User: A leucine lies amid polar and charged neighbours on a helical face of this target, a four helix bundle protein from Prevotella koreensis. The binder is a nanobody, numbered sequentially along its chain.

The target sequence: MDIFSYRNLRVYQGALLLVTSIYNVVKCFPIEERYALSDQLRRAIVSVPSNLAEGLSRYSRKEQLHFMELSYGSLMEVMCQIEISKSLGYINEELFYSIESDIIVIAKQLSGLRKSLQASLNKKE

The starting nanobody: EVQLVESGGGLVQAGGSLRLSCVASGITISGRIMAWYRQPPGNERDWVATILDKHTLYADSVKGRFTVSRDNAKNTLYLQMNSLEPEDTATYYCWDLRSEIWGQGTLVTVSS

Folding the sequences together gives this model.
């Protein structure tokens, strides 16, 4: 009945609003990054909730786990690109720490989901 | 220490309205992803709404009836609940993503 069940997950809700945070951050980047770091950041952060939604819409636990791994990888790519942004001076230390803190919590939530799906797969096979 | 304290719950008739408050201490709510959840009697905790500054997300069951907002000066998160229905009966919880802290909850009972 709830064909969009992923909407009810804390990790999905958090990921959606993290997209907003990153989009707001990249608005302040130099124009020369428009098709470089800014574009890469937007694509990577959008992939986080996208892979969550796709994976949780799959019937198979194995496919669900695969997409959770892709989502986690995209989040790590975002973290790397935020570190690059700090190194280049595009974001200050306070903003960097705020984004990093949110990413850490979402990463823990994704890890918990991945572990749960792996455990379910091991038992039900 | 991070603490979230919900208030404003009570008994209300169907069709009525309530405004819940969540006062935060130990954190500044500005720029934080925060949410309201509810736990109906005998059921699991359900998502209600999530907010980051002016950006809001709502569960389909409450969209158009509930509004989440915040007052940075009072360090308070609000949930305005209109057109209440008996199925809205639950304990409502405030939650902060970064600290992973929940409030104690405030009970809302909607009678038919």
């Amino acid at each position: 009945m709830d064909i969009f069940s992923y909407r009810n997950l804390r990790v999905y809700q958090g990921a959606l609003l993290l997209v907003t945070s990153i989009y707001n951050v990249v608005k302040c980047f130099p124009i020369e990054e428009r098709y470089a770091l800014s574009d890469q950041l937007r694509r990577a952060i959008v992939s986080v909730p996208s892979n969550l939604a796709e994976g949780l819409s799959r019937y198979s636990r194995k496919e669900q786990l695969h997409f959770m791994e892709l989502s986690y990888g995209s989040l790590m790519e975002v973290m790397c690109q935020i570190e690059i942004s700090k190194s280049l001076g595009y974001i200050n230390e306070e903003l960097f720490y705020s984004i990093e803190s949110d990413i850490i919590v979402i990463a823990k939530q994704l890890s918990g989901l991945r572990k749960s799906l792996q455990a379910s797969l091991n038992k039900k096979e | 220490e991070v603490q979230l304290v919900e208030s404003g719950g009570g008994l209300v008739q169907a069709g009525g309205s309530l405004r819940l408050s969540c006062v935060a201490s130990g954190i500044t709510i500005s720029g934080r992803i925060m949410a309201w959840y509810r736990q109906p009697p005998g059921n699991e905790r359900d998502w209600v709404a999530t907010i980051l500054d002016k950006h809001t997300l709502y569960a389909d069951s409450v969209k158009g009836r509930f509004t989440v907002s915040r007052d940075n000066a009072k360090n308070t998160l609000y949930l305005q609940m209109n057109s209440l229905e008996p199925e809205d009966t639950a304990t409502y919880y405030c939650w902060d993503l970064r600290s992973e802290i929940w409030g104690q909850g405030t009970l809302v009972t909607v009678s038919s």

How do they meet?

Expert: Every structure and outcome here is computed, and none rests on experiment. That leucine, target L17, is surrounded by binder I33 from CDR1 and T50, L52 and L57 from CDR2. The framework meets target R7, R10 and Q13, while CDR3 reaches target S98, S101, D102 and V105. Each mutant alters the running best, initially this nanobody, and its changes carry forward only if it takes over that role.

User: What happens with T50->S and L52->I in CDR2?

Expert: Predicted binding is weaker. Both original residues lean on target L17, and L52 also touches target T20. Losing a methyl and moving a branch point may loosen that fit, but the mutant has no reliable placement to confirm it.

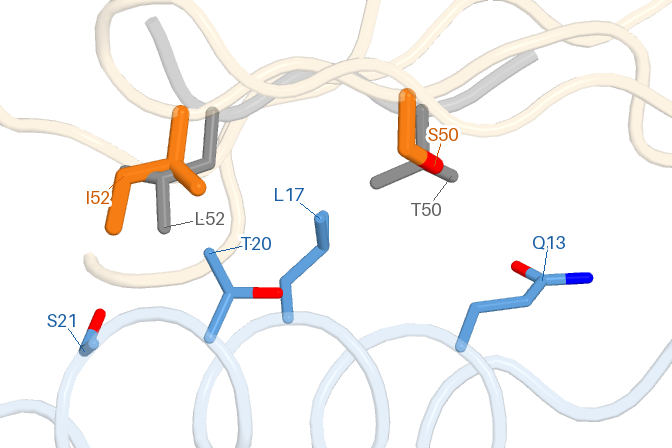
T50->S and L52->I near target Q13, L17, T20 and S21, with old side chains gray, new ones orange and target residues blue. Here and below, any dashes link polar atoms that lie close in one sampled model; some don't hold up in repeat predictions, and the text doesn't count them.

User: And R98->Y in CDR3?

Expert: It is predicted to bind far worse. Binder R98 forms a salt bridge with target D102, hydrogen bonds to target S98 and rests against target S101. The tyrosine mutant's position is uncertain, but a neutral ring cannot supply that charge pairing.

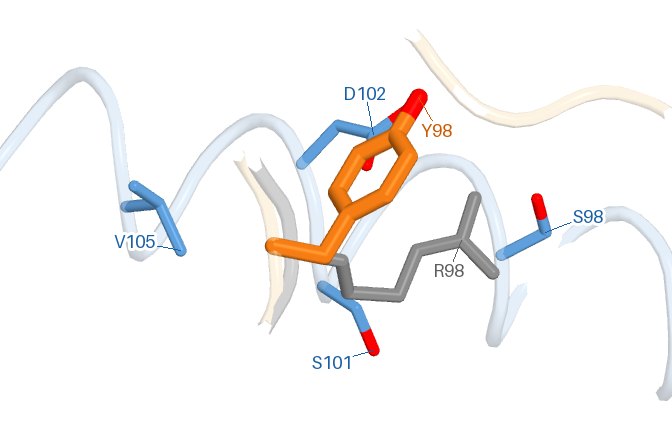
R98->Y laid onto the earlier pose, with target S98, S101, D102 and V105.

User: What about L52->W, R98->S and E100->H together?

Expert: They come out far behind in the prediction, with no settled docking. Tryptophan adds bulk by target L17 and T20, serine gives up the salt bridge to target D102, and histidine replaces a glutamate touching target V105. Any of these could contribute.

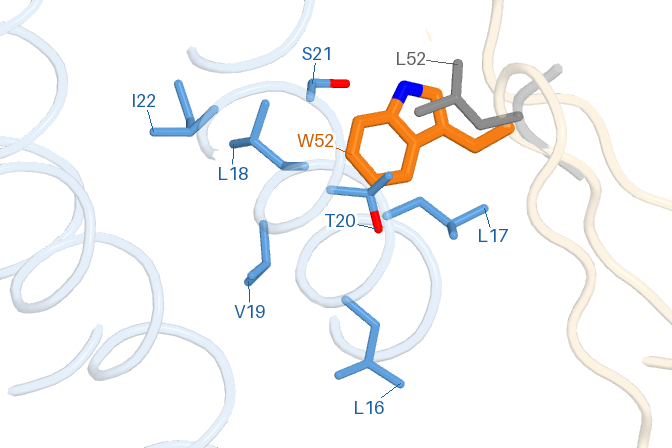
L52->W laid onto the earlier pose, with target L16 through I22.

User: How does W95->L fare in CDR3?

Expert: The change is computed to be unfavorable. Binder W95 lies against target R10, and aromatic faces suit arginine's flat, charged end. Losing the ring is a plausible cause, though the mutant cannot be placed with confidence.

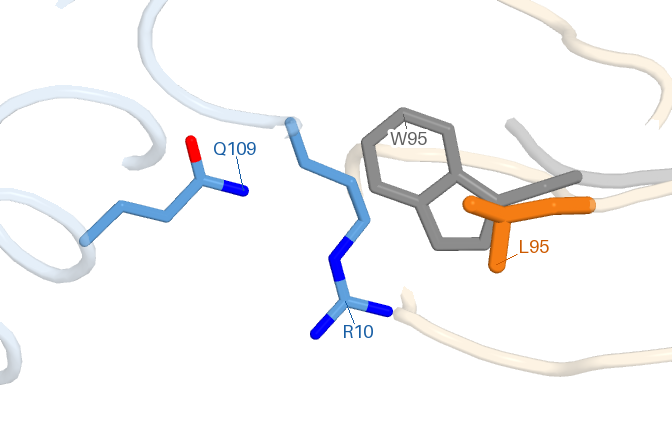
W95->L near target R10 and Q109.

User: Suppose CDR2 takes L52->N and K54->L.

Expert: Predicted binding is much stronger, and this becomes the running best. Like the leucine, N52 touches target L17, but it adds hydrogen bonds to that residue's backbone and to target T20. L54 settles against target T20 and N24, where lysine had no steady partner. Binder T50 also gains a hydrogen bond to target Q13. Both changes look useful, and their shares cannot be separated.

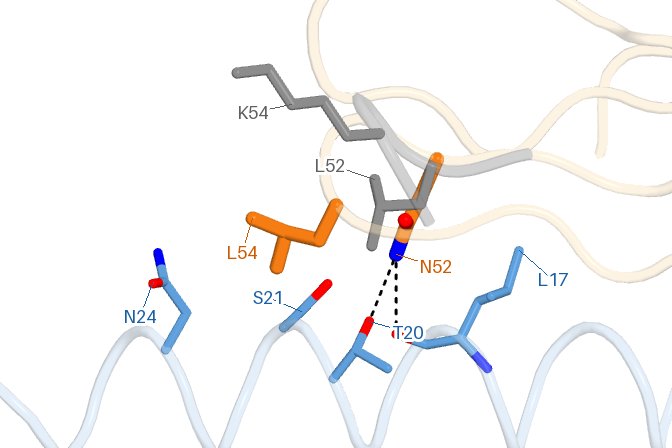
L52->N and K54->L with target L17, T20, S21 and N24.

User: What do G31->A and I33->M in CDR1 do alongside L57->F in CDR2?

Expert: They are predicted to diminish binding sharply. G31 only grazes target S98, I33 meets target L17, and L57 lies across target Q13, L16 and L17. Every replacement is longer or bulkier, so crowding is possible, but no trustworthy pose shows it.

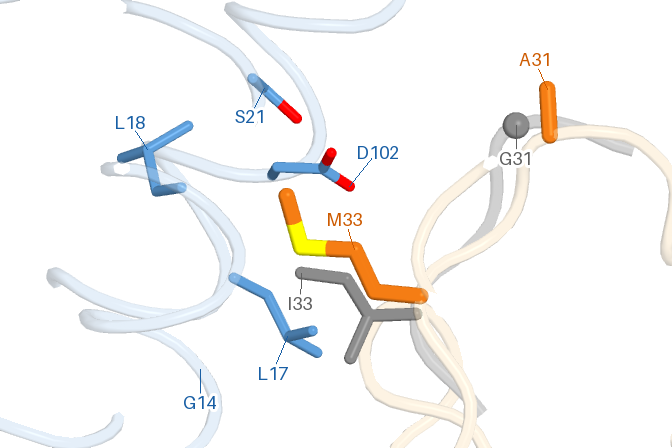
G31->A and I33->M near target G14, L17, L18, S21 and D102.

User: And L54->P with R98->G?

Expert: This mutant is predicted to bind much worse, and its docking is unresolved. Proline replaces the leucine against target T20 and N24 and constrains the loop. Glycine removes the whole side chain that pairs with target D102.

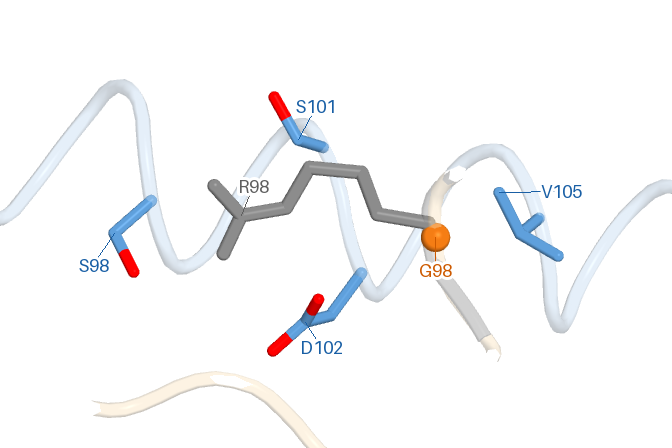
R98->G laid onto the earlier pose, with target S98, S101, D102 and V105.

User: How about L54->F and L57->W?

Expert: The pair falls far behind in the prediction, without a dependable pose. Rings replace the leucines at target T20 and N24 and at target Q13, L16 and L17. Tryptophan may be too broad for the latter surface, though it is not tested alone.

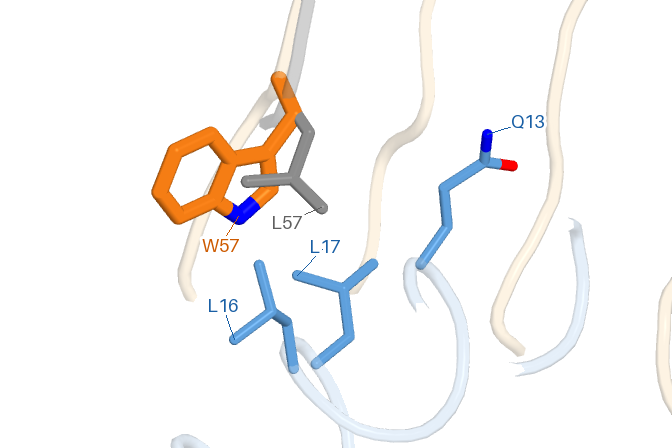
L57->W laid onto the earlier pose, with target Q13, L16 and L17.

User: What of H55->F with L57->F, both in CDR2?

Expert: Predicted binding is far weaker. In the running best, binder H55 and L57 both touch target L17. No clear arrangement emerges for the phenylalanines, but the recurring losses suggest that position 57 takes a ring poorly.

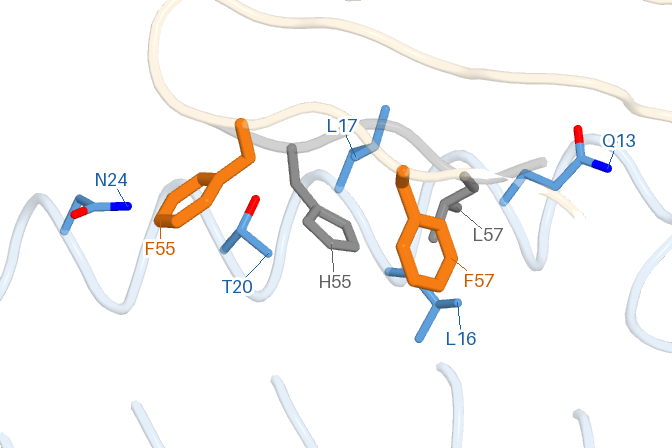
H55->F and L57->F near target Q13, L16, L17, T20 and N24.

User: What does L97->Q do in CDR3?

Expert: It is predicted to boost binding and joins the running best. Glutamine keeps leucine's contact with target V105, while binder R98 loses a hydrogen bond to the backbone of target S98. These contacts do not explain the gain.

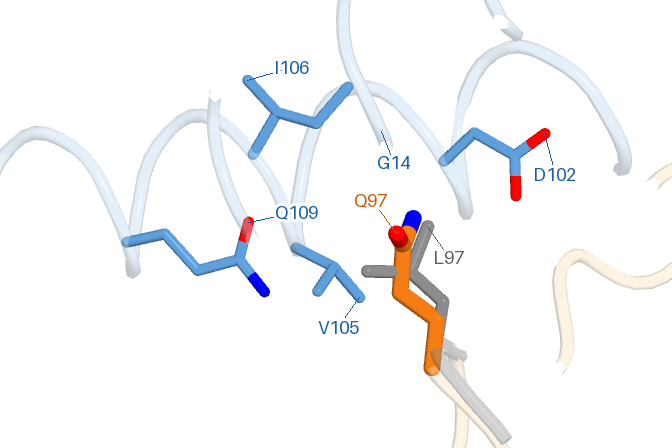
L97->Q with target G14, D102, V105, I106 and Q109.

User: And L54->E, L57->Y and R98->W?

Expert: The combination is computed to be highly unfavorable, leaving its placement in doubt. It puts a charge by target T20 and N24 and a ring by target L16 and L17, and it removes the positive partner of target D102. No single cause can be picked out.

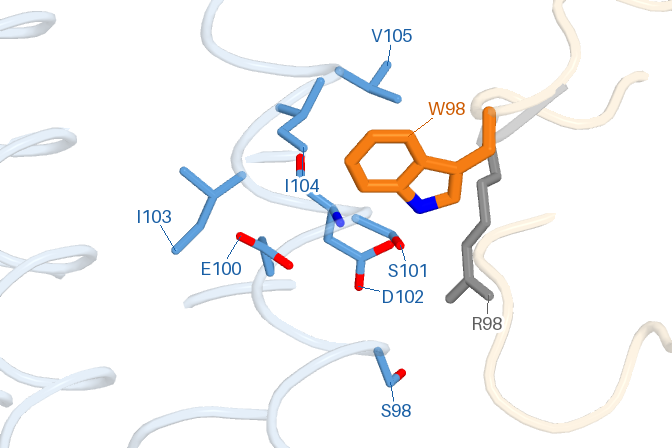
R98->W laid onto the earlier pose, with target S98 and target E100 through V105.

User: What happens with I51->M and L57->R in CDR2, plus W95->F?

Expert: This mutant comes out ahead in the prediction and becomes the running best. R57 keeps leucine's contacts with target L16 and L17 and hydrogen bonds to target Q13, despite the like charge of target R7 nearby. F95 keeps a ring against target R10, and M51, like isoleucine, only brushes target L17.

Elsewhere, binder W47 and T50 lose their hydrogen bonds to target Q13, W47 gains a backbone hydrogen bond to target N8, and H55 replaces L54 against target T20. The credit belongs to the three changes as a set.

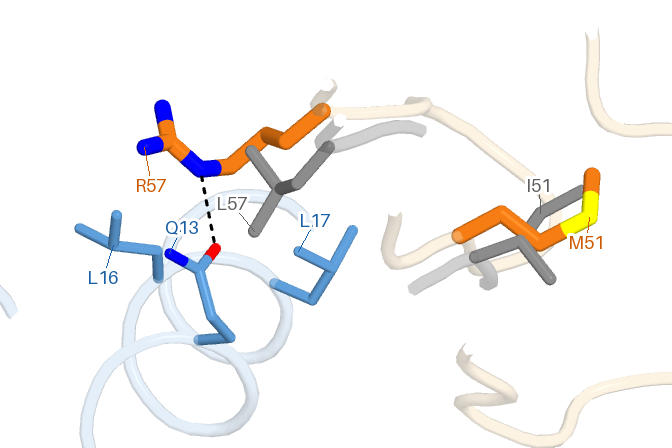
I51->M and L57->R with target Q13, L16 and L17.

User: How does L54->Y compare?

Expert: Predicted binding is about the same, so leucine stays. Tyrosine touches target T20 and S21 as well as N24, which leucine already meets. This position evidently has room for a ring, but wider contact brings no computed advantage.

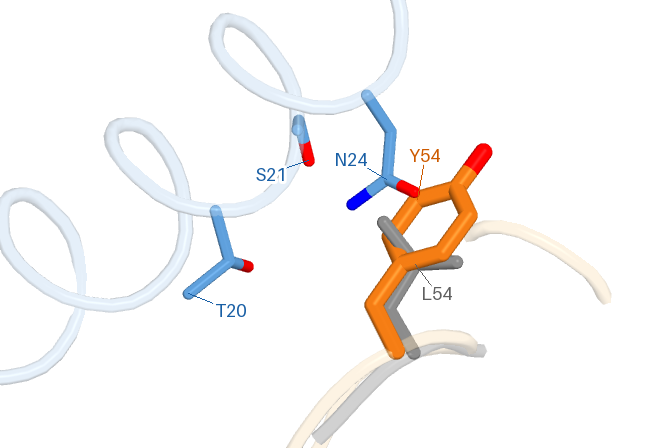
L54->Y with target T20, S21 and N24.

User: What about I33->L, M51->I and L54->T?

Expert: They are predicted to bind far worse. L33 still meets target L17 and I51 still skims it, but T54 hardly reaches target N24. Binder N52 loses hydrogen bonds to the target's L17 backbone and S21, and binder Y37 stops resting against target R10. Modest changes may thus unsettle their neighbours.

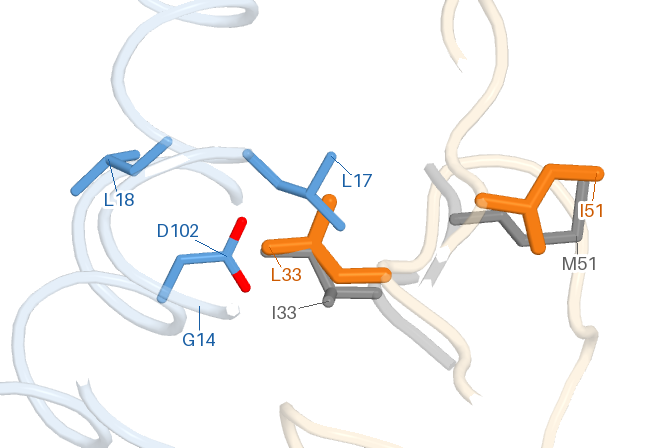
I33->L and M51->I near target G14, L17, L18 and D102.

User: And N52->L with F95->R?

Expert: Predicted binding is much weaker, with no credible pose. Leucine's side chain cannot make the hydrogen bonds N52 offers to target T20, S21 and the L17 backbone. Arginine replaces the ring beside target R10 with a charge that may repel it.

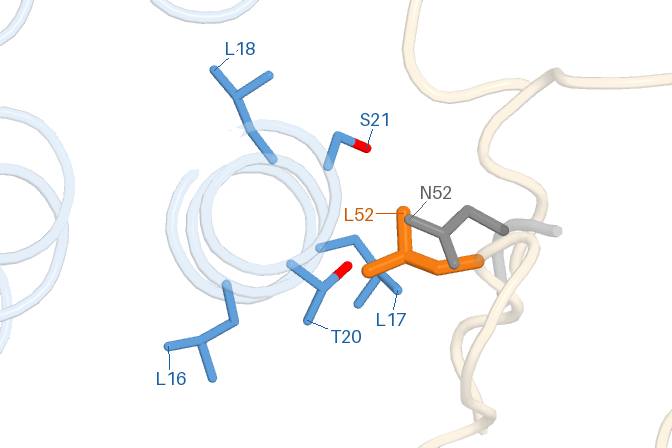
N52->L laid onto the earlier pose, with target L16, L17, L18, T20 and S21.

User: What do I33->R, T50->L and E100->M bring?

Expert: They are predicted to diminish binding greatly, and the docking is uncertain. Binder I33 and T50 fit against target L17, where a charge or extra bulk may be awkward. Binder E100 touches target V105, pairs with target R10 and hydrogen bonds to target Q109, and methionine lacks the carboxylate for those polar links.

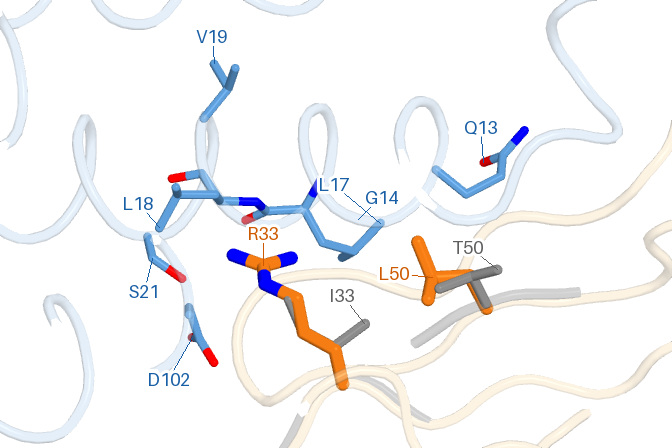
I33->R and T50->L laid onto the earlier pose, near target Q13, G14, L17, L18, S21 and D102.

User: How do N52->K, R57->L and Q97->D fare?

Expert: The mutant lands far behind in the prediction. K52 forms a salt bridge with target D102 and D97 with target R10, but asparagine's hydrogen bonds vanish, as do glutamine's contacts with target V105 and Q109. L57 touches target Q13 and L17 without arginine's hydrogen bond, though binder W47 and T50 regain theirs to Q13. The new charge pairs apparently do not repay what is lost.

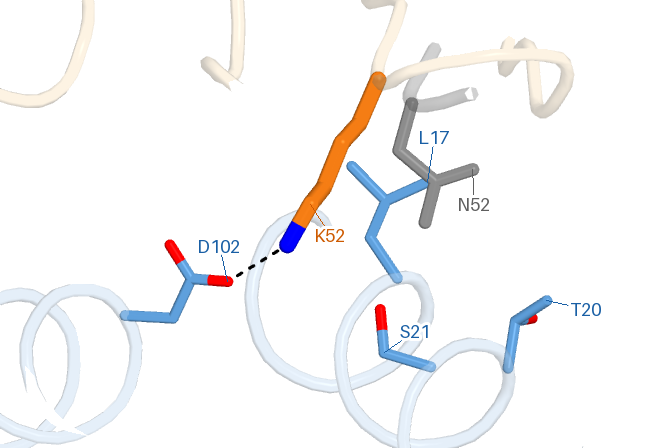
N52->K with target L17, T20, S21 and D102.

User: What about R98->K?

Expert: It is computed to be very unfavorable. Lysine hydrogen bonds to target S101 and touches target V105, but loses the salt bridge to target D102 and the hydrogen bond to target S98. Binder E100 also leaves target V105. Charge alone seems insufficient, and arginine's reach and forked end probably matter.

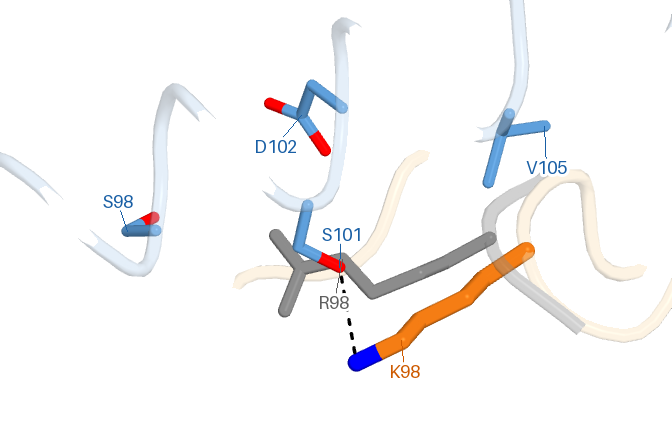
R98->K with target S98, S101, D102 and V105.

User: And M51->Y, N52->Q and F95->N?

Expert: Predicted binding is far weaker, and no pose is convincing. Tyrosine enlarges a residue that scarcely meets the target, glutamine may overshoot the hydrogen bonds at target L17, T20 and S21, and asparagine removes the ring at target R10. Their effects cannot be told apart.

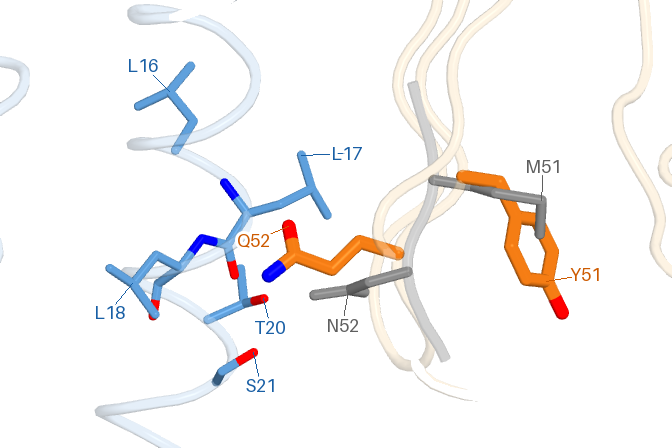
M51->Y and N52->Q laid onto the earlier pose, with target L16, L17, L18, T20 and S21.

User: Which design is best overall?

Expert: The one carrying I51->M, L52->N, K54->L, L57->R, W95->F and L97->Q. It is predicted to bind far better than the start, with a confidently modelled interface.

Its sequence: EVQLVESGGGLVQAGGSLRLSCVASGITISGRIMAWYRQPPGNERDWVATMNDLHTRYADSVKGRFTVSRDNAKNTLYLQMNSLEPEDTATYYCFDQRSEIWGQGTLVTVSS

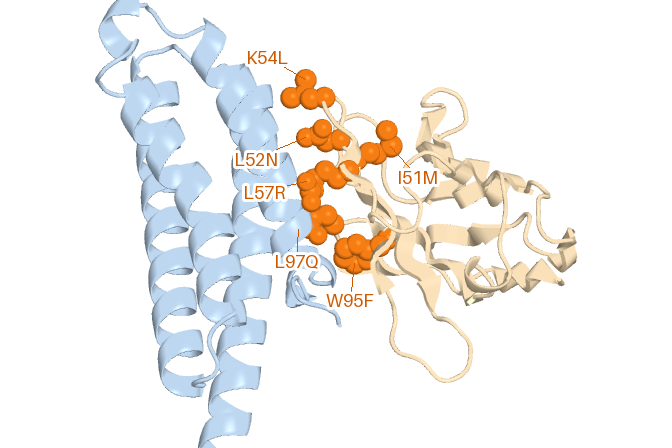
The final complex, with the target pale blue, the binder pale orange and side chains that differ from the start as orange spheres.

User: So what does this target want from a binder?

Expert: The predictions favor a close fit around target L17, from binder I33 and T50, bordered by hydrogen bonds. Binder N52 supplies these to target T20, S21 and the L17 backbone, while flexible R57 lies along target L16 and L17 and bonds to target Q13. Leucine and tyrosine serve equally at binder 54.

They also favor arginine at binder 98 facing target D102, a ring at binder 95 against target R10, and glutamine over leucine at binder 97 by target V105. The best design also pairs binder D60 with target R7 and binder E100 with target R10, and rests framework Y37 and W47 against target R10 and Q13 respectively.

The clearest thing to avoid is replacing binder R98, even with lysine. Rings at binder 57 and the loss of N52 also accompany weaker predicted binding, although that evidence comes only from combined changes.